User: How does an antibody grip a surface where acidic side chains, small hydrophobic patches and exposed backbone lie side by side? The target is a DUF2470 domain-containing protein from Microbacterium, and the binder is an Fv.

Target: MTLHFEADVVHAVLAHLNDDHAEASRAIVHAFADATASDVSMVGLDGDGGDWEYTDAAGDVVHTRIPWPHEVTERDEVRDTFDALHARARERLGGRPHSR

Starting design: VH: QVQLVQSGAEVKKPGSSVKVSCKASGGTFSGYRYHWVRQAPGQGLEWIGRINTKNGITNYNQKFKGRATITADKSTSTAYMELSSLRSEDTAVYYCARNNRPGSLGAYYWGQGTLVTVSS VL: QIQLTQSPSSLSASVGDRVTITCSASSSSTHFYWYQQKPGKAPKAWIYYTSYLQSGVPSRFSGSGSGTDYTLTISSLQPEDFATYYCQQADSTSSTFGGGTKVEIK

Here is the predicted structure of the unmutated complex.
Amino acid sequence: MTLHFEADVVHAVLAHLNDDHAEASRAIVHAFADATASDVSMVGLDGDGGDWEYTDAAGDVVHTRIPWPHEVTERDEVRDTFDALHARARERLGGRPHSR
Amino acid sequence: QVQLVQSGAEVKKPGSSVKVSCKASGGTFSGYRYHWVRQAPGQGLEWIGRINTKNGITNYNQKFKGRATITADKSTSTAYMELSSLRSEDTAVYYCARNNRPGSLGAYYWGQGTLVTVSS
Amino acid sequence: QIQLTQSPSSLSASVGDRVTITCSASSSSTHFYWYQQKPGKAPKAWIYYTSYLQSGVPSRFSGSGSGTDYTLTISSLQPEDFATYYCQQADSTSSTFGGGTKVEIK
């Protein structure tokens, strides 16, 4: 059963991740949805995954959902799970040194 | 804050046309989708169509194909819906609505509604 | 074009009751929304992308579903929740609203 967060929790987490971790979201979307994506932002999350919007190569804004590596069962696991997904994204993209 | 202000109530005869306007203020006009939705007295919501103001693409409920025309004017930040060949069953409140995020296909900001009455 | 069957069309309930509203699509949809409307007012956006609550929506509301079957649930009905609720699906070419569910005081 998917854990759902309260609206104010979701919106606070989204604000933090979009303000402070935008590059991680870009890497996640590049790795698992669209390598040409621009203007990536996170628009939702629950215990099973996150939802992002991005601009595709045709200039359209599209929505994508990407599952977490492991189910989130508590709110305080979200950051670690986001970081784990980011690490998987970087591994899938080849982890080139310029990201260091 | 985004606000959508619609044109005033209209009384029309069968067979005529009506054009309802929806002026957006308090935010960016282009790059969003504007929906038109109607509600007959005591009835539910009925989607008429939408326009994507980034590329001008329109989509219509098949029920209104050939009768509804949705347009936008970037210079005045105004969306329009024209309905032709009016019938008594077209009597309804007509709403415009905009999404809150460019990728959303939902309706977040709503205008106040425009009553269109079709009577002989 | 997708058809939405929303049920029930109306229901009577008491404060504190659990309320479940269903919406069934004729084919799968990925963009699904809920709206609340009170008499004489424009609809309000309530739930987006199936399960995300709009800002200011109380946590007693939840949305779930996938494929063709979607639900809105109110875990403990409050006086301000008496309204009509509409589901909406959308895709890149069209959109459809459900017929609405009027939630009334018993």
């Amino acid at each position: 059963m998917t854990l759902h967060f309260e609206a104010d929790v979701v919106h606070a987490v989204l604000a933090h991740l979009n303000d402070d971790h935008a590059e991680a979201s870009r890497a996640i979307v590049h790795a698992f949805a669209d390598a040409t994506a621009s203007d990536v932002s996170m628009v939702g999350l629950d215990g099973d995954g996150g939802d992002w919007e991005y601009t595709d190569a045709a200039g359209d804004v599209v929505h994508t959902r990407i599952p977490w590596p492991h189910e989130v069962t508590e709110r305080d696991e979200v950051r670690d799970t986001f970081d784990a997904l980011h690490a998987r994204a970087r591994e899938r993209l080849g982890g080139r040194p310029h990201s260091r | 804050q985004v606000q959508l202000v619609q044109s005033g109530a209209e009384v029309k005869k069968p067979g005529s046309s009506v054009k309802v306007s929806c002026k957006a203020s308090g935010g960016t006009f282009s790059g969003y989708r504007y929906h038109w939705v109607r509600q007959a007295p005591g009835q539910g919501l009925e989607w008429i169509g939408r326009i994507n103001t980034k590329n001008g693409i329109t989509n219509y409920n098949q029920k209104f194909k050939g009768r509804a025309t949705i347009t936008a004017d970037k210079s005045t930040s105004t969306a329009y819906m024209e309905l032709s060949s009016l019938r008594s069953e077209d009597t309804a409140v007509y709403y415009c609505a905009r999404n809150n995020r460019p990728g959303s296909l939902g309706a977040y900001y709503w205008g106040q509604g425009t009553l269109v009455t079709v009577s002989s | 074009q997708i058809q939405l069957t929303q049920s029930p069309s109306s229901l009577s309930a008491s404060v504190g009751d659990r309320v479940t509203i269903t919406c069934s699509a004729s084919s799968s949809s990925t963009h699904f929304y809920w709206y609340q409307q009170k008499p004489g007012k424009a609809p309000k956006a309530w739930i987006y992308y199936t399960s995300y609550l709009q800002s200011g929506v109380p946590s007693r509301f939840s949305g779930s579903g996938s494929g063709t079957d979607y639900t809105l649930t109110i875990s403990s009905l409050q006086p301000e929740d008496f309204a009509t609720y509409y589901c909406q699906q959308a895709d890149s070419t069209s959109s459809t609203f459900g017929g609405g569910t009027k939630v009334e005081i018993k």

Model: It has to cover the hydrophobic patches while finding partners for the polar groups it takes out of water. In the starting model, VL CDR-L2 lies against the target's strands and a neighboring helix, while VH CDR-H3 rests on target Val43, Glu53 and Val61. Numbering is sequential along each chain. All structures and outcomes here come from computation, and none from measurement.

User: Call the best design at each step the parent. Does the candidate with VL Tyr49 to Asp bind more tightly or more loosely than the start?

Model: More loosely, by prediction. VL Tyr49, in CDR-L2, lies against target Val43 and His63 and hydrogen-bonds to target Glu53. The candidate cannot be placed reliably on the target, so its contacts are unknown. A carboxylate near the target's Glu53 and Asp51 is plausibly repelled.

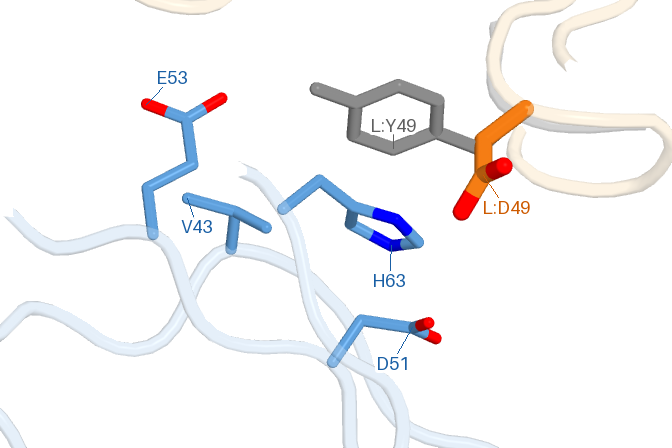
VL Tyr49 to Asp is overlaid on the parent's pose, with the old side chain gray, the new one orange, and target Val43, Asp51, Glu53 and His63 blue. Only one of the repeated predictions is pictured each time, with dashes for its possible hydrogen bonds; a bond that most other predictions lack is treated as absent in the text.

User: Assess whether combining VH Gly103 to Glu, VL Tyr49 to Leu and VL Leu53 to Tyr damages binding.

Model: It does; predicted binding suffers. In the parent, VH Gly103 of CDR-H3 only grazes target Glu53 and Val61, while VL Leu53 of CDR-L2 touches target Ala7 and hydrogen-bonds through its backbone to target His11. No dependable arrangement emerges for the candidate. Another acid near target Glu53, or a large ring beside the helix, could be costly, but no single replacement can be blamed.

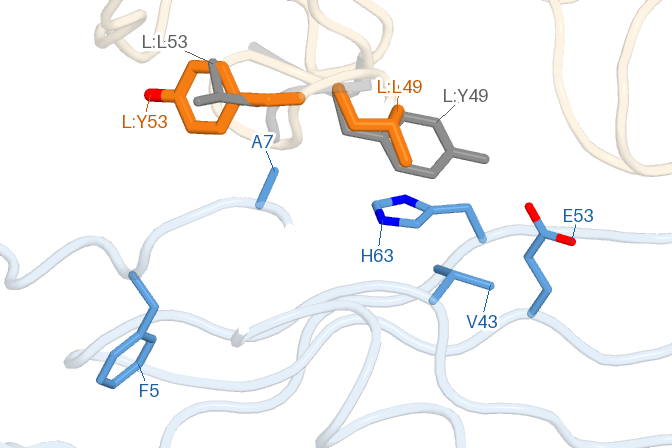
VL Leu53 to Tyr and VL Tyr49 to Leu are overlaid on the parent's pose with target Phe5, Ala7, Val43, Glu53 and His63.

User: Rate VH Asn55 to Gly, VH Pro102 to Arg and VL Tyr49 to Lys, together, as positive, negative or null for affinity.

Model: Negative, the prediction suggests. VH Asn55 in CDR-H2 brushes target Asp60, and VH Pro102 in CDR-H3 sits against target Val61. The candidate trades a rigid proline and an aromatic ring for flexible cations, and its placement is uncertain. Positive charge does not automatically suit an acidic surface, though these effects cannot be separated.

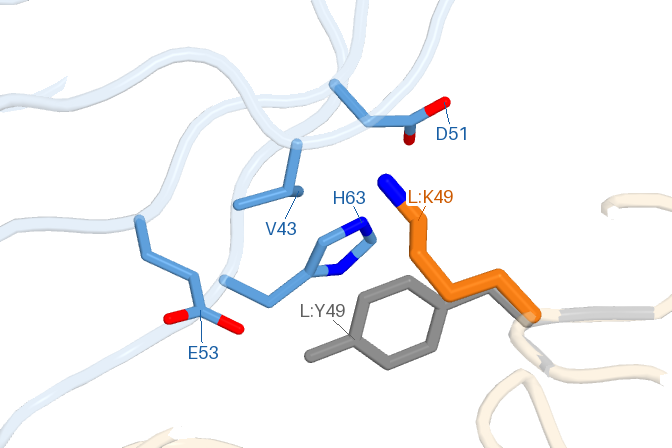
VL Tyr49 to Lys is overlaid on the parent's pose beside target Val43, Asp51, Glu53 and His63.

User: Pick the word for binding with VL Leu53 to Val: stronger or weaker?

Model: Weaker, as modelled. The leucine's bond to target His11 uses backbone, which valine also has. The shorter, beta-branched side chain may reach target Ala7 less well, but without a trustworthy structure that remains an inference.

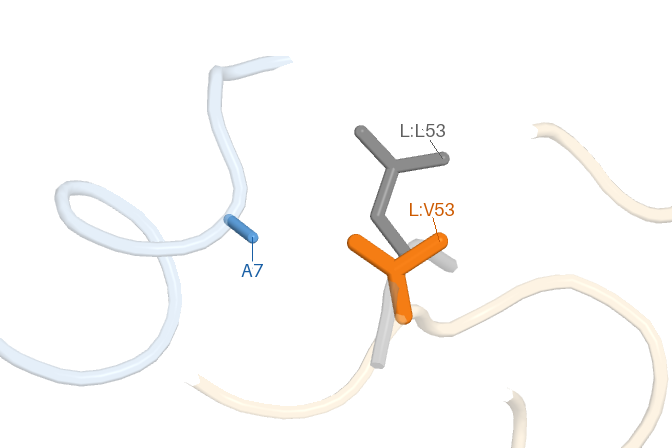
VL Leu53 to Val is shown beside target Ala7.

User: Does VL Gln54 to Leu bind more tightly or more loosely than the parent?

Model: More loosely, in the computation. This CDR-L2 glutamine only skims target Ala7 and His11, and the leucine candidate has no well-defined position on the target. Such faint contacts do not explain the loss.

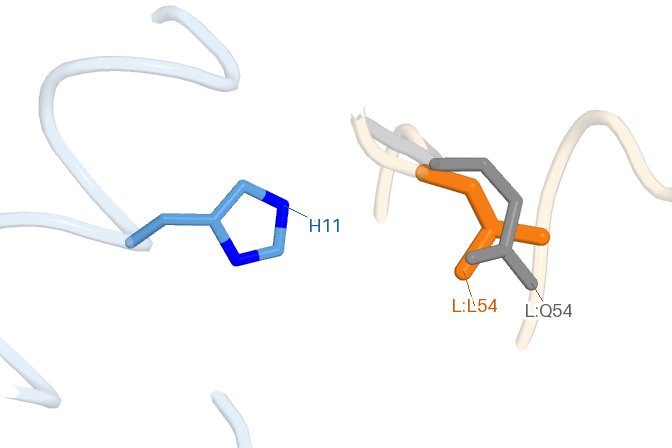
VL Gln54 to Leu is overlaid on the parent's pose near target His11.

User: Assess whether VL Tyr52 to Trp damages binding.

Model: It does; binding is expected to suffer. VL Tyr52, in CDR-L2, lies over target Gly44, Leu45 and Asp51, and hydrogen-bonds to the Leu45 backbone and to Asp51. A tyrosine hydroxyl can both donate and accept a hydrogen bond, whereas the bulkier indole only donates. That may be the problem, although the new contacts are uncertain.

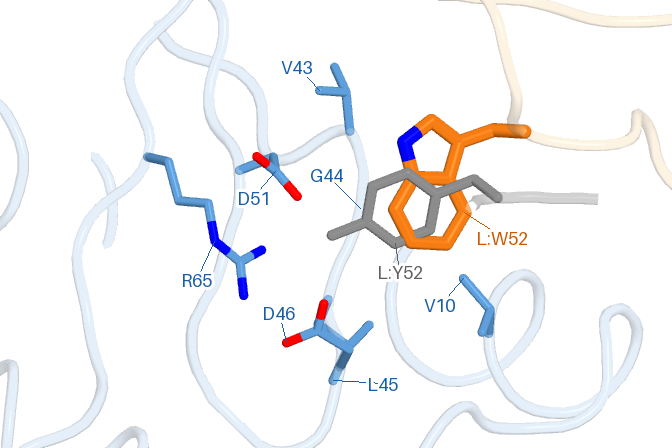
VL Tyr52 to Trp is shown among target Val10, Val43, Gly44, Leu45, Asp46, Asp51 and Arg65.

User: Rate the combination of VH Arg33 to Asp, VL Tyr49 to Leu and VL Tyr52 to Leu.

Model: Most likely negative for predicted affinity. VH Arg33, in CDR-H1, makes only glancing contact with target Val61, but reversing its charge brings an acid toward an acidic face. Neither leucine can supply a tyrosine's side-chain hydrogen bonds. The complex is not modelled convincingly, and each replacement's share is unknown.

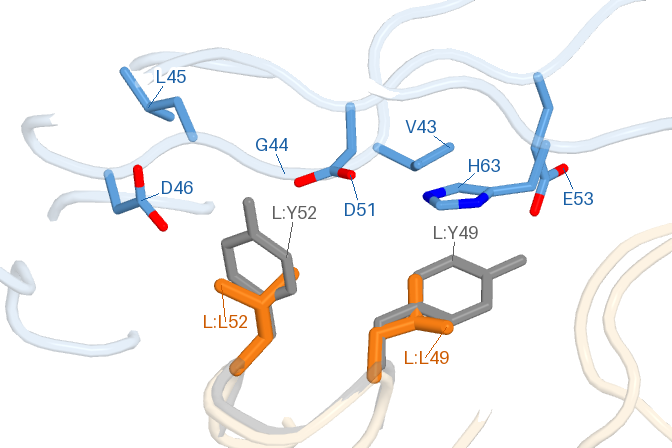
VL Tyr52 to Leu and VL Tyr49 to Leu are overlaid on the parent's pose with target Val43, Gly44, Leu45, Asp51, Glu53 and His63.

User: Stronger or weaker with VL Leu53 to Phe?

Model: Weaker, by prediction, so the start remains the parent. Phenylalanine keeps the hydrophobic character of the leucine touching target Ala7, yet gives no reliable placement. Since valine also loses, shape probably matters here beyond hydrophobicity.

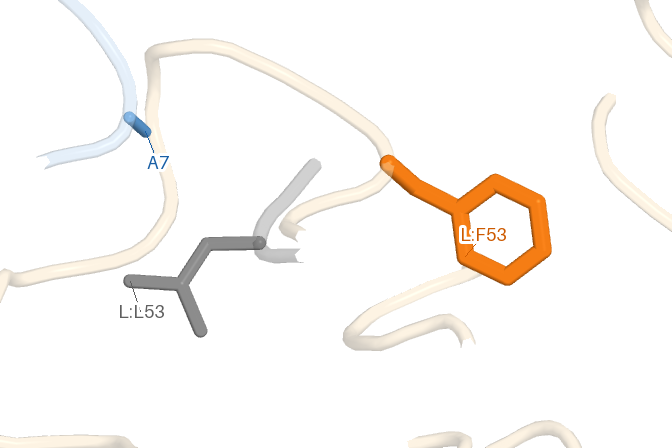
VL Leu53 to Phe is overlaid on the parent's pose next to target Ala7.

User: Does VH Gly103 to Ser bind more tightly or more loosely?

Model: Far more tightly, as predicted, and this candidate becomes the parent. Where glycine hardly reaches the target, serine hydrogen-bonds to the backbone of target Asp39 and Thr55 and to the Thr55 side chain, and nestles against target Glu53 and Tyr54. Next door, VH Arg101 gains contact with target Ser41, and VH Pro102 with target Asp39. A small hydroxyl-bearing residue seems to fit a polar niche and settle the loop around it.

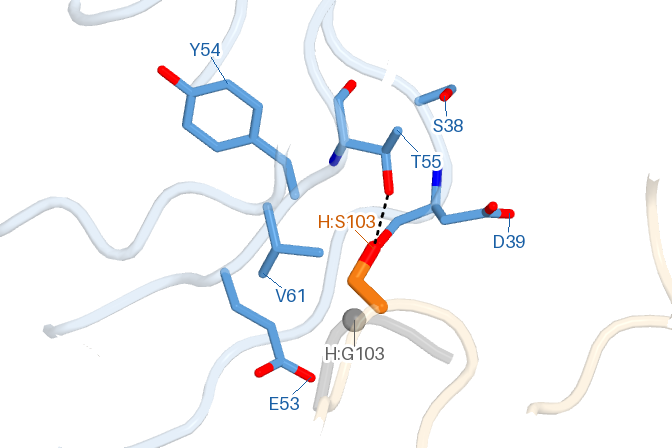
VH Gly103 to Ser is shown with the old binder laid onto the new pose, among target Ser38, Asp39, Glu53, Tyr54, Thr55 and Val61.

User: Assess whether VH Ser103 to Trp damages this parent's binding.

Model: It does; computed binding suffers badly. The hydroxyl that serves the niche at target Asp39 and Thr55 is gone, and the indole is probably too large for that space. Where this candidate would sit is unclear.

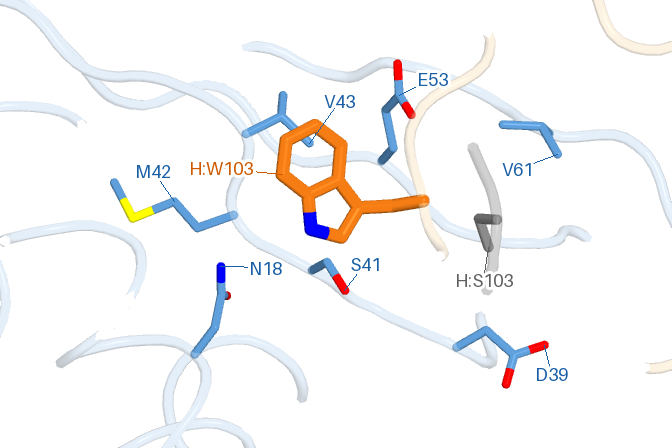
VH Ser103 to Trp is shown with target Asn18, Asp39, Ser41, Met42, Val43, Glu53 and Val61.

User: Rate VH Asn99 to Gly, VH Gly106 to Leu and VL Asp91 to Ser as a set.

Model: Positive, the prediction suggests, and all three carry forward into the new parent. The VH positions lie in CDR-H3 and the VL position in CDR-L3, and none holds a steady target contact before or after. Elsewhere, VL Thr30 now touches and hydrogen-bonds to target His63, and VL Ser92 bonds to the backbone of target Val61. VH Arg101 leaves target Ser41, and the VH Ser104 backbone loses its bond to target Glu53. The benefit may come from reshaped loops or reduced negative charge, but no one replacement can take the credit.

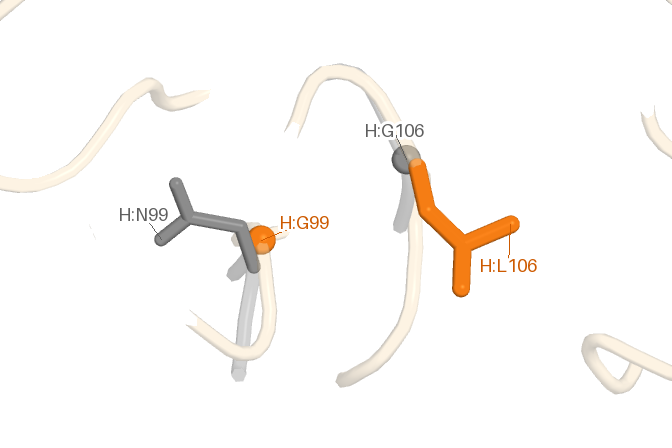
VH Asn99 to Gly and VH Gly106 to Leu are shown, with no target residue close enough to draw.

User: Stronger or weaker with VL Tyr49 to Thr?

Model: Neither; predicted binding is about equal, and the parent stays. Threonine keeps the contact with target His63 but gives up target Val43 and the hydrogen bond to target Glu53. VH Arg101 also loses its contacts with those two residues, including a salt bridge to Glu53. These interactions appear dispensable in this parent, which hints that aspartate's earlier trouble is its charge, though the backgrounds differ.

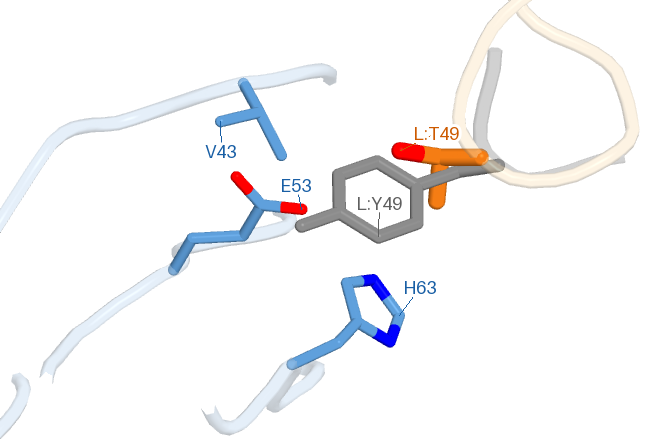
VL Tyr49 to Thr is shown beside target Val43, Glu53 and His63.

User: On the current parent, does VH Ser103 to Trp bind more tightly or more loosely?

Model: Far more loosely, as modelled. Tryptophan merely leans on target Asp39, with none of serine's hydrogen bonds. Contacts also disappear between VH Arg101 and target Glu53 and between VH Pro102 and target Asp39, as does the hydrogen bond from VL Thr30 to target His63. A large loss in both backgrounds supports the idea of a tight polar niche.

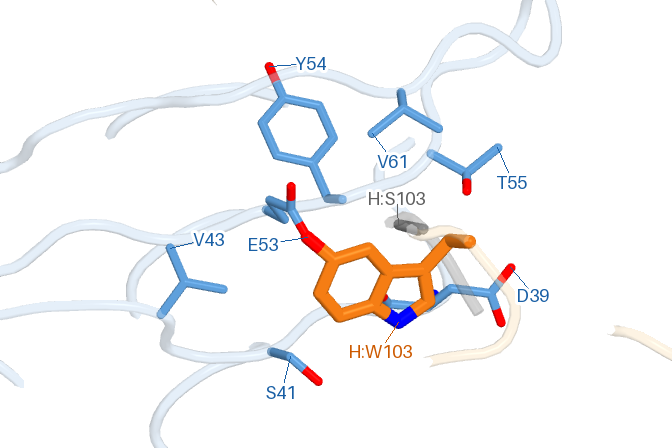
VH Ser103 to Trp is shown among target Asp39, Ser41, Val43, Glu53, Tyr54, Thr55 and Val61.

User: Assess whether VL Tyr49 to Leu alone damages binding.

Model: It doesn't; predicted binding is stable, and the parent is kept. Leucine touches target Val43, Glu53 and His63 without the hydrogen bond. VH Arg33 gains a bond to the backbone of target Gly59 and VH Ser103 gains packing against target Asp39, while VH Arg101 loses packing against target Glu53 and VL Thr30 lets go of target His63. The earlier combinations containing this leucine may therefore owe their losses to the other replacements, although their parent is different.

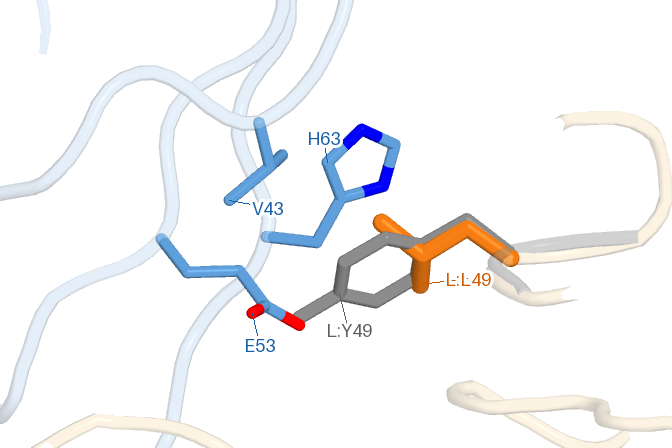
VL Tyr49 to Leu is shown beside target Val43, Glu53 and His63.

User: Rate VH Ser104 to Tyr for affinity.

Model: Strongly negative, by prediction. This CDR-H3 serine only brushes target Glu53. Tyrosine reaches target Val43 and hydrogen-bonds to the backbone of target Met42, and VL Tyr49 gains packing against target Glu53. However, VH Arg101 loses target Val43 and Glu53, salt bridge included. The ring may crowd the arginine out, but the same contacts vanish harmlessly with VL Tyr49 to Thr, so they do not by themselves explain so large a drop.

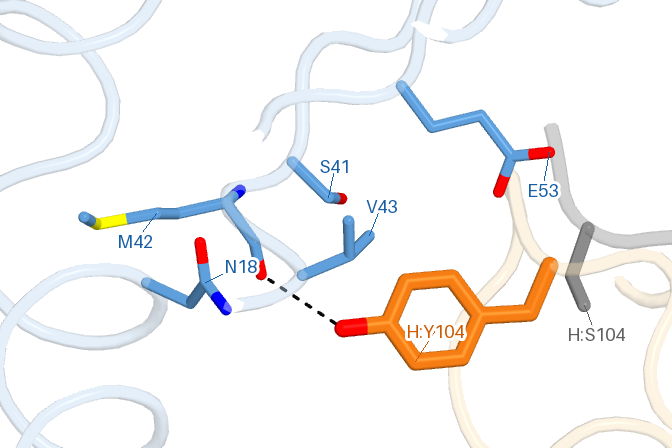
VH Ser104 to Tyr is shown with target Asn18, Ser41, Met42, Val43 and Glu53.

User: Which design is best overall?

Model: The one carrying VH Gly103 to Ser, VH Asn99 to Gly, VH Gly106 to Leu and VL Asp91 to Ser. Its predicted binding is far better than the start's, and its interface is modelled with confidence.

Final design: VH: QVQLVQSGAEVKKPGSSVKVSCKASGGTFSGYRYHWVRQAPGQGLEWIGRINTKNGITNYNQKFKGRATITADKSTSTAYMELSSLRSEDTAVYYCARGNRPSSLLAYYWGQGTLVTVSS VL: QIQLTQSPSSLSASVGDRVTITCSASSSSTHFYWYQQKPGKAPKAWIYYTSYLQSGVPSRFSGSGSGTDYTLTISSLQPEDFATYYCQQASSTSSTFGGGTKVEIK

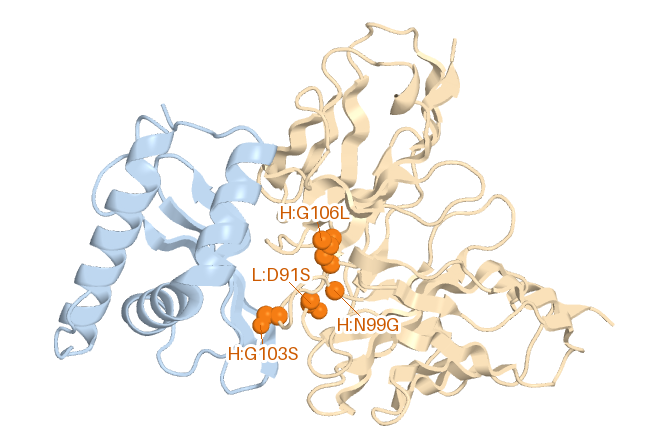
The whole final complex is shown with the target pale blue, the binder pale orange, and side chains that differ from the start as orange spheres.

User: What does this target want from a binder?

Model: The predictions favor a small hydrogen-bonding residue at VH 103, where serine meets target Asp39 and Thr55. They also favor keeping VL Tyr52 against target Leu45 and Asp51, VL Leu53 against target Ala7, and VL Gln54 beside it. VH Gly99, VH Leu106 and VL Ser91 are favored as a set, apparently indirectly.

The final model also has salt bridges from VH Lys54 to target Asp39 and from VH Arg101 to target Glu53. VL Tyr48 bonds to the target's backbone at Val43, and VL His31 and VL Ser92 do so at Val61. No replacement tests these binder positions directly.

VL 49 is more forgiving, with tyrosine, leucine and threonine about equal in the final background. The predictions disfavor aspartate there, tryptophan at VL 52, valine or phenylalanine at VL 53, and above all a bulky aromatic at VH 103 or VH 104, where serine is preferred.